# Designing a minibinder for an Activator of Hsp90 ATPase homologue 1/2-like C-terminal domain-containing protein

The target is this protein from an Actinomycetes bacterium.

Target sequence: MANDNWVGFAKSPKPDPNLSRLRVEASFDFLLAAEQVFQIVTSAQGLSSWLHKTEKTEVRTSGKIKFLDVAKEFERAVFSLVDIGRRVVINSEIFGEVEISFDKKQQRLDATFTKMVLDADRQELEELFHKCLDDLKTRVGAKS

Starting binder sequence: SEAEQLELDREIRRYLIATIRDIEPNDPEIKAKYREFVRRIEALRAQGVELSEQLENFYEYLTEWLAKNQ

Predicted starting complex, target first:
Amino acid sequence: MANDNWVGFAKSPKPDPNLSRLRVEASFDFLLAAEQVFQIVTSAQGLSSWLHKTEKTEVRTSGKIKFLDVAKEFERAVFSLVDIGRRVVINSEIFGEVEISFDKKQQRLDATFTKMVLDADRQELEELFHKCLDDLKTRVGAKS
Amino acid sequence: SEAEQLELDREIRRYLIATIRDIEPNDPEIKAKYREFVRRIEALRAQGVELSEQLENFYEYLTEWLAKNQ
């Protein structure tokens, strides 16, 4: 008689039941050089043009990002990944996980926001993320 | 109470995140909301509640913003 009860094996902590995943994606072409797109998604001036006012960035994996004009808990974010010319991942309290992937040959950019949110906040955060992505699309499609 | 602190923390956090791209120095709706939050934090202090570090940080931000913008 088989027993499939795993009484001696601990499971991972359950997530907050009031939180659910919000995922907002966009794909679009970029007209600038890939090196300029990389600066737009990693530099303080670049991030300020589409994400949020940014004081400084350390452009490397585990490098710090410091936002301006926000409460102390929101000031810091981090590059969880910097793969030069290919992919950047930002983690922040405000925006959740922001992933930007781009292909120099096809000049195509894919961007994703992923954040665990309360149902009550879902619509407002979705609108915020779409606004950021619209600005990014404009910024990478503009001629200098 | 502790429950009141947690609910207020959540409300402030939600509002600040939701409005981060829309904050303008003289927006009367934002000013009114920030003043409401400050009043509610001060009411908790008046009840003798010891504020959490998170609420103290929010109070500092809200009051500094209001001082700069009026």

All structures and effects on binding described here are computed predictions, not laboratory measurements.

## Mutant 1

What happens if the starting binder, our first reference, takes L to I at position 16, R to E at position 21 and D to N at position 22?

Expected affinity falls sharply, and no reliable pose emerges. In the reference, binder R21 and D22 form salt bridges with target D135 and K131, while binder L16 grazes target F74. Reversing one charge and neutralizing the other plausibly disrupts both bridges, though no mutation is isolated.

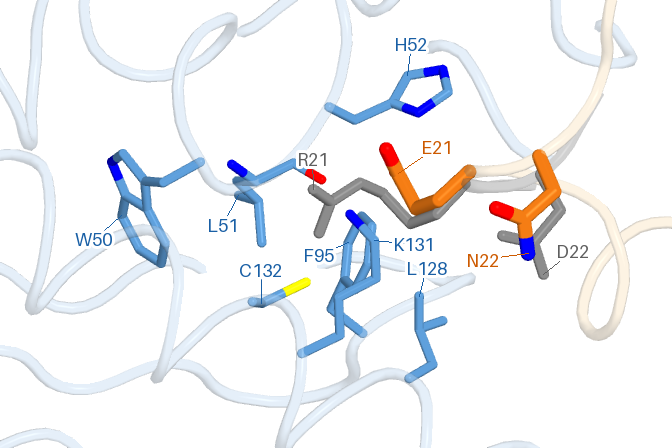
Binder positions 21 (R to E) and 22 (D to N) near target W50, L128, K131 and C132, with old side chains gray, new ones orange and target residues blue. These views use one predicted model apiece and draw its polar contacts as dashes; the text follows the consensus of the predictions, so the two can differ.

## Mutant 2

How does the binder fare with L to P at position 16, I to M at position 17 and F to Y at position 58?

The trio is expected to reduce affinity greatly, leaving the pose uncertain. All the original residues touch target F74, and binder I17 also meets target L125. Proline may distort the first helix, but any of the mutations could disturb this hydrophobic patch.

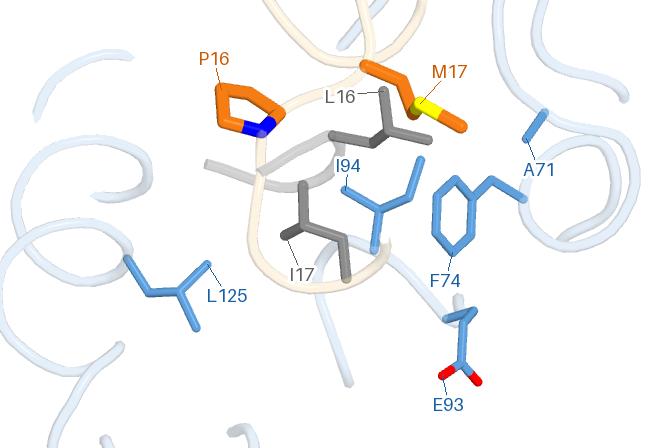
Binder positions 17 (I to M) and 16 (L to P), overlaid on the earlier pose, near target F74, I94 and L125.

## Mutant 3

What about R to Y at position 21 alone?

This is expected to reduce affinity, and the binder cannot be placed reliably. Besides pairing with target D135, the loop arginine hydrogen-bonds to the backbone of target W50 and lies against target L128 and C132. Tyrosine probably cannot match that combination of reach and charge.

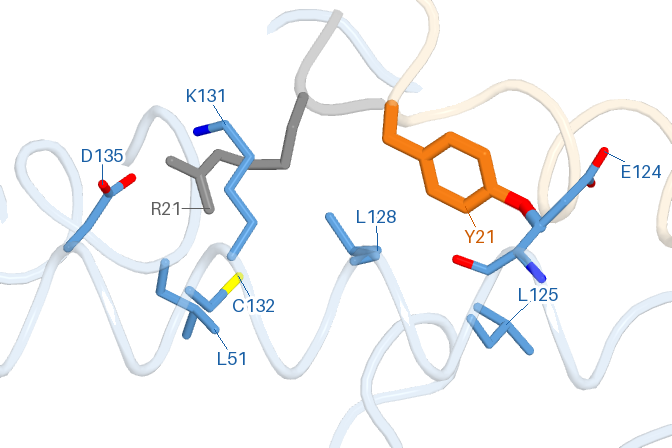
Binder position 21 (R to Y) near target L128, C132 and D135.

## Mutant 4

What does E to K at position 64, in the third helix, do?

It is expected to enhance affinity, and this mutant becomes the reference. Neither side chain holds a lasting contact with the target. Elsewhere, binder N57 reaches target K72 and binder I20 leaves target V70, but these shifts do not explain the gain.

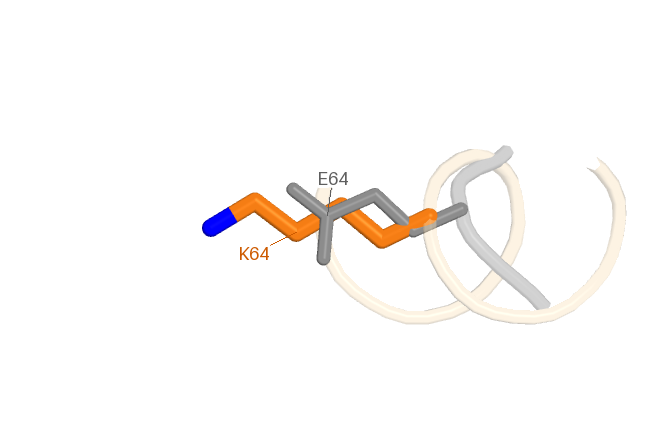
Binder position 64 (E to K), with no target residue close enough to draw.

## Mutant 5

How does L to Y at position 16, in the first helix, compare?

Predicted affinity is essentially unchanged, so the reference stays. Tyrosine keeps leucine's contact with target F74 and adds a hydrogen bond to the backbone of target A71. Binder N57 loses its hydrogen bond to target E73, which may offset that addition.

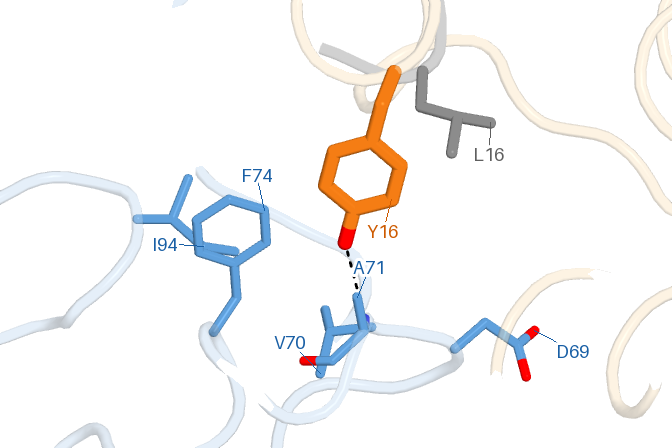
Binder position 16 (L to Y) near target A71 and F74.

## Mutant 6

What follows from R to L at position 13, also in the first helix?

The mutation is expected to reduce affinity severely, and no dependable pose remains. The arginine rests against target F74, a neighbor that might seem to suit leucine. That contact does not explain the loss; arginine's length or charge may matter.

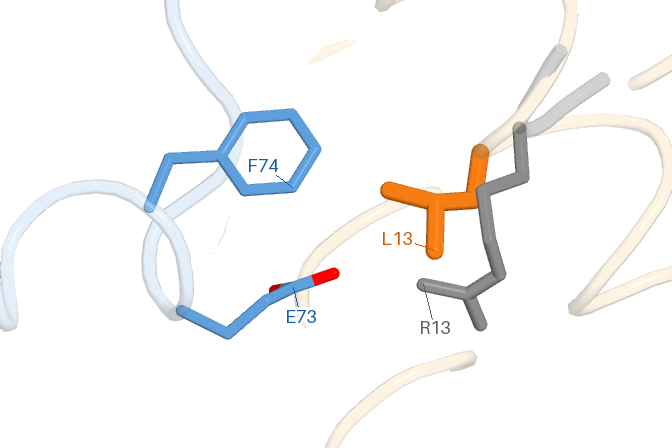
Binder position 13 (R to L) near target E73 and F74.

## Mutant 7

What if Q to A at position 5, L to Y at position 16 and I to F at position 20 come together?

The combination is expected to enhance affinity, and the new reference carries all three. Binder F20 keeps isoleucine's packing against target H52, I94 and L128 and extends to V70 and F95. Binder Y16 touches target V70, F74 and I94 and bonds to the A71 backbone, while position 5 stays off the interface. Binder R13 replaces R14 as the salt-bridge partner of target D121.

Since Y16 alone changes little, fuller packing by F20 is a plausible cause, though it is not tested separately.

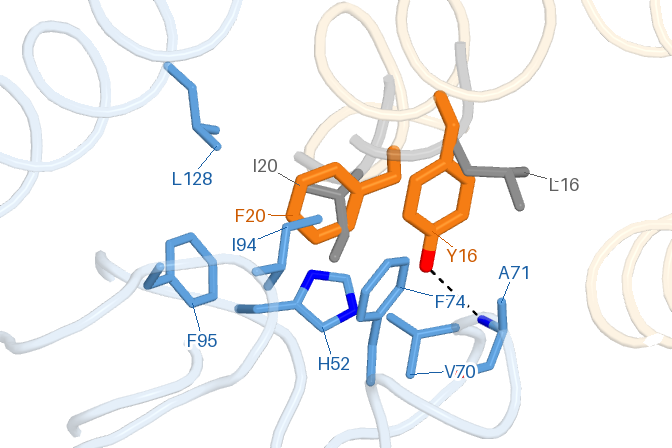
Binder positions 20 (I to F) and 16 (L to Y) near target H52, V70, A71, F74, I94, F95 and L128.

## Mutant 8

How do R to P at position 13 and R to H at position 14 fare?

The pair is expected to reduce affinity. The arginines' salt bridges to target D121 and E124 both vanish. Proline makes no lasting contact and may strain the helix, while histidine's new hydrogen bonds to target D121 and the A120 backbone apparently fail to compensate.

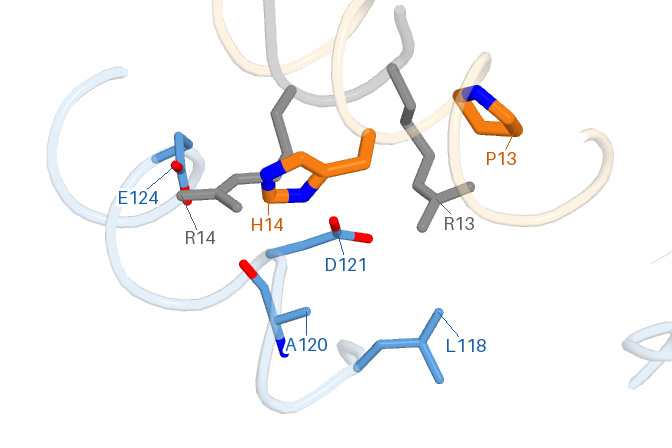
Binder positions 14 (R to H) and 13 (R to P) near target A120, D121 and E124.

## Mutant 9

What is the effect of R to E at position 13 with Y to F at position 16?

Predicted affinity drops. Binder E13 lies against target F74 and cannot keep the salt bridge to target D121, which binder R10 takes up. Lacking a hydroxyl, binder F16 loses the backbone hydrogen bond and only skims target A71 and F74. Either mutation could be responsible.

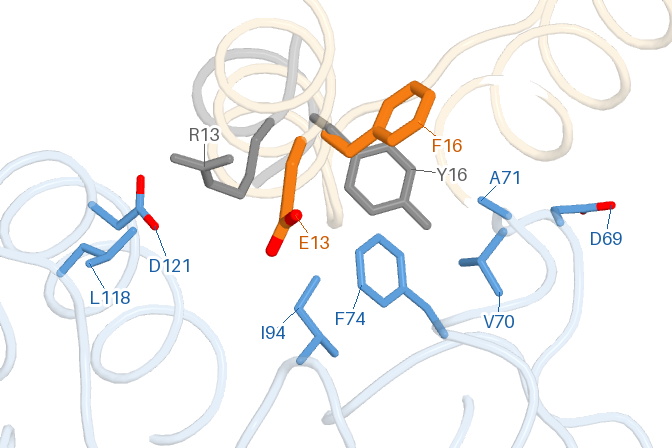
Binder positions 16 (Y to F) and 13 (R to E) near target A71, F74 and D121.

## Mutant 10

What about R to A at position 39 and L to M at position 62, in the second and third helices?

Together they are expected to enhance affinity, and both enter the reference. Neither position engages the target, before or after. Binder Y61 gains a hydrogen bond to the backbone of target D69, and binder Y16 settles against target A71, while other contacts lapse. Any benefit is presumably indirect.

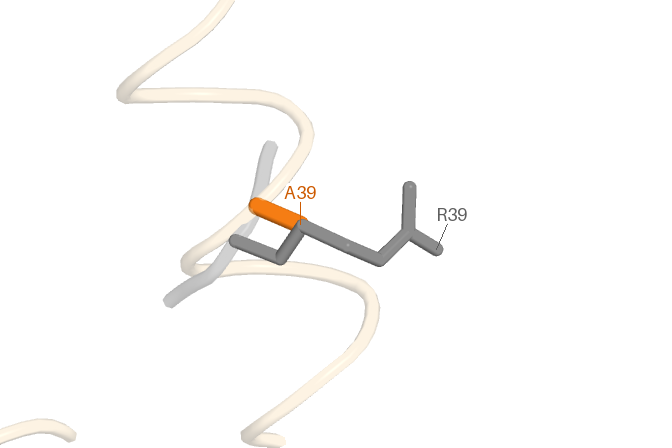
Binder position 39 (R to A), with no target residue within drawing range.

## Mutant 11

How does the binder respond to L to E at position 6 and E to A at position 7?

Expected affinity stays about level, and the reference is kept. Both positions lie early in the first helix, clear of the target with either set of side chains, which probably explains their tolerance.

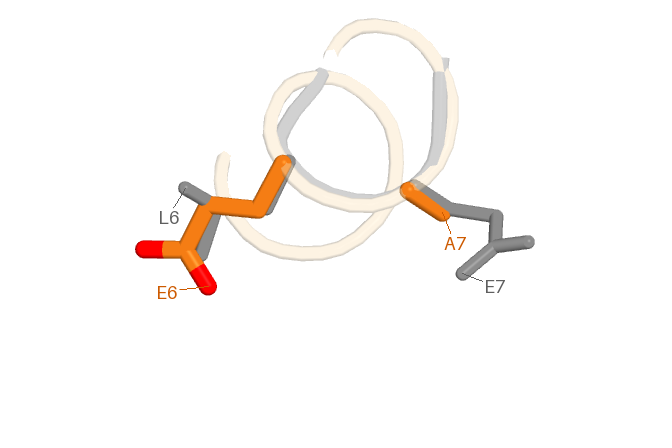
Binder positions 6 (L to E) and 7 (E to A), with no target residue near enough to show.

## Mutant 12

What comes of R to Y at position 14 and I to F at position 23?

This mutant is expected to reduce affinity markedly. Tyrosine touches target A120, whereas arginine lies along target E124. Position 23 loses its backbone hydrogen bond to target K53, and binder R21 loses its bond to the target L51 backbone. The bulkier residues may unsettle the helix and the adjoining loop.

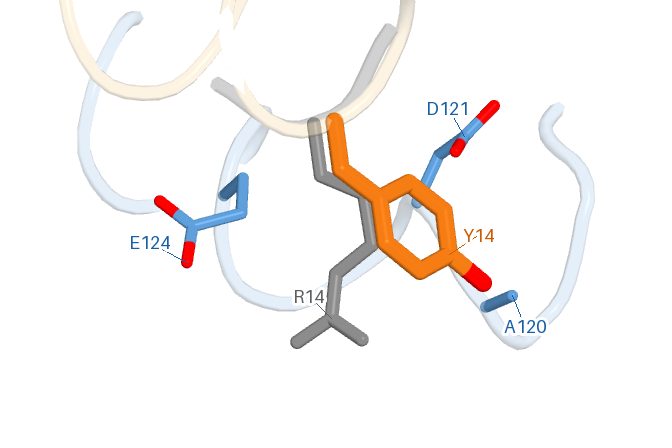
Binder position 14 (R to Y) near target A120, D121 and E124.

## Mutant 13

What if the binder takes R to T at position 13, I to H at position 17 and F to G at position 20?

A steep fall in affinity is predicted, with no trustworthy pose. Threonine cannot form the salt bridge to target D121, histidine is more polar than the isoleucine facing target L125 and L128, and glycine removes the ring beside target I94 and F95. Each could contribute.

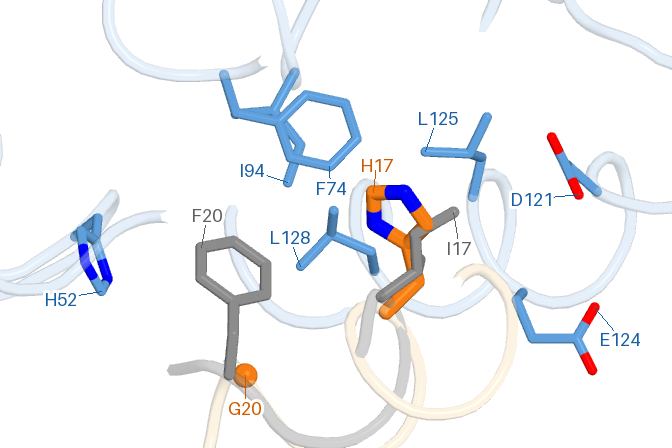
Binder positions 17 (I to H) and 20 (F to G), overlaid on the earlier pose, near target H52, I94, L125 and L128.

## Mutant 14

What does R to S at position 10 do?

It is expected to enhance affinity and is carried into the reference. The arginine has no lasting partner here, while serine brushes target A120, which binder R14 now also touches. A smaller side chain may let the first helix sit closer.

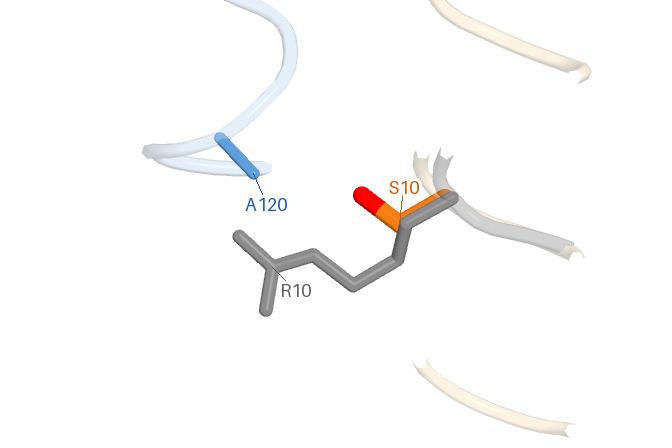
Binder position 10 (R to S) near target A120.

## Mutant 15

How does R to W at position 21 compare?

Tryptophan is expected to reduce affinity substantially. It lies against target L128 and K131, but forfeits the salt bridge to target D135 and the hydrogen bonds to the target backbone at W50 and L51. As with tyrosine, aromatic bulk seems a poor substitute for arginine's polar tip.

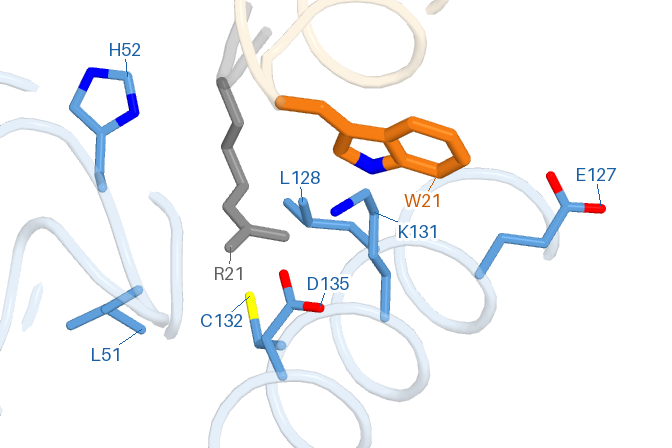
Binder position 21 (R to W) near target L51, L128, K131 and D135.

## Mutant 16

What follows from F to Q at position 20 and Y to W at position 61?

Affinity is expected to decline. Glutamine bonds to the backbone of target D69 but abandons the largely hydrophobic pocket around target I94, F95 and L128. Tryptophan keeps contact with target V70 and A71 but loses tyrosine's hydrogen bond to D69. The vacated pocket is a likely, though unproven, cause.

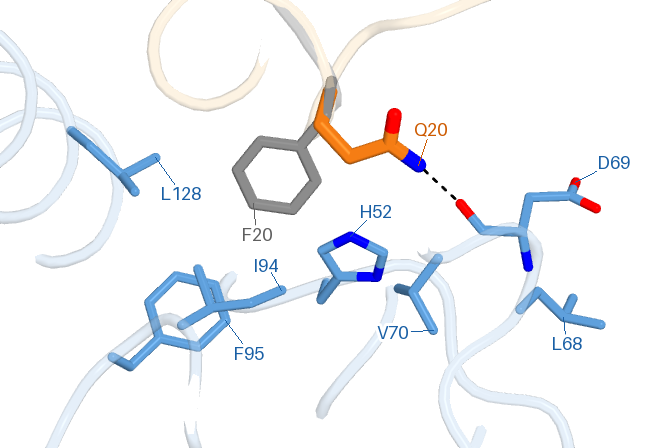
Binder position 20 (F to Q) near target D69, I94, F95 and L128.

## Mutant 17

What happens with A to L at position 18, N to M at position 57 and Y to F at position 61?

The set is expected to reduce affinity strongly. Binder position 18 still just grazes target E124. Methionine trades asparagine's contact with target K72 for W6, A71, E73 and F74, while phenylalanine loses the hydrogen bond to the target D69 backbone. Binder Y16 also leaves target A71 and I94, so the new packing may come at the expense of the existing fit.

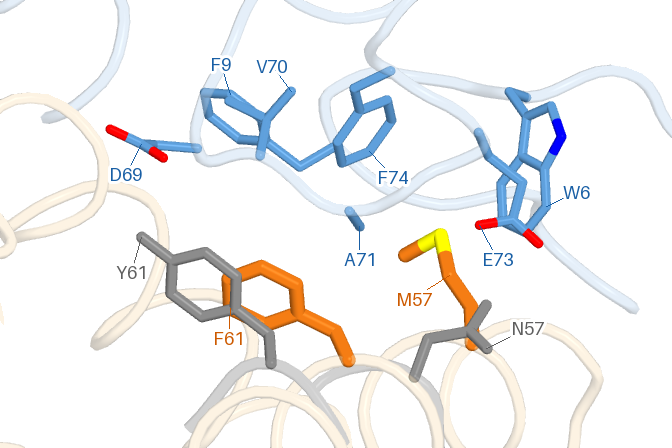
Binder positions 57 (N to M) and 61 (Y to F) near target W6, D69, A71, E73 and F74.

## The resulting design

Mutant 14 is the best overall, with a confidently modelled interface and much higher expected affinity than the start. It carries A5, S10, Y16, F20, A39, M62 and K64.

Final binder sequence: SEAEALELDSEIRRYYIATFRDIEPNDPEIKAKYREFVARIEALRAQGVELSEQLENFYEYMTKWLAKNQ

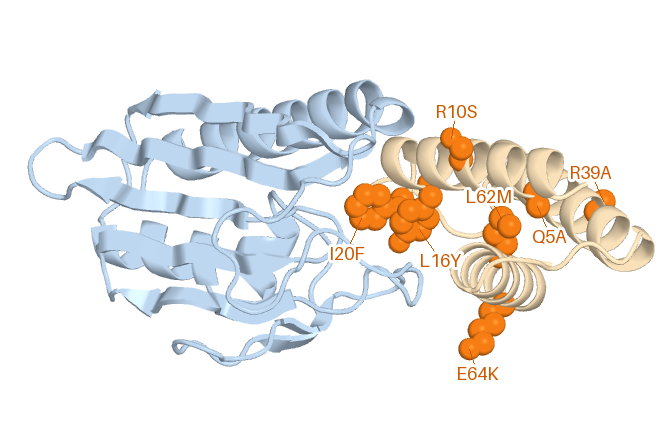
The whole final complex, with the target pale blue, the binder pale orange and side chains that differ from the start as orange spheres.

## What this target wants from a binder

The predictions favor a hydrophobic center: an aromatic ring at binder position 20 among target H52, V70, I94, F95 and L128, isoleucine at 17 against target L125 and L128, and phenylalanine at 58 against target F74. Tyrosines at binder positions 16 and 61 add hydrogen bonds to the target backbone at A71 and D69. Much of this evidence comes from combined mutations.

Single mutations support arginine at binder positions 21 and 13, which in the final model pair with target D135 and D121, and a small residue at 10. Binder R14, along target A120 and E124, also appears worth keeping. Positions outside the interface can help for less clear reasons.

The predictions disfavor replacing those arginines, especially with an aromatic at 21 or leucine at 13. Mutants with proline in the first helix, or with polar residues or glycine in the hydrophobic center, also lose expected affinity.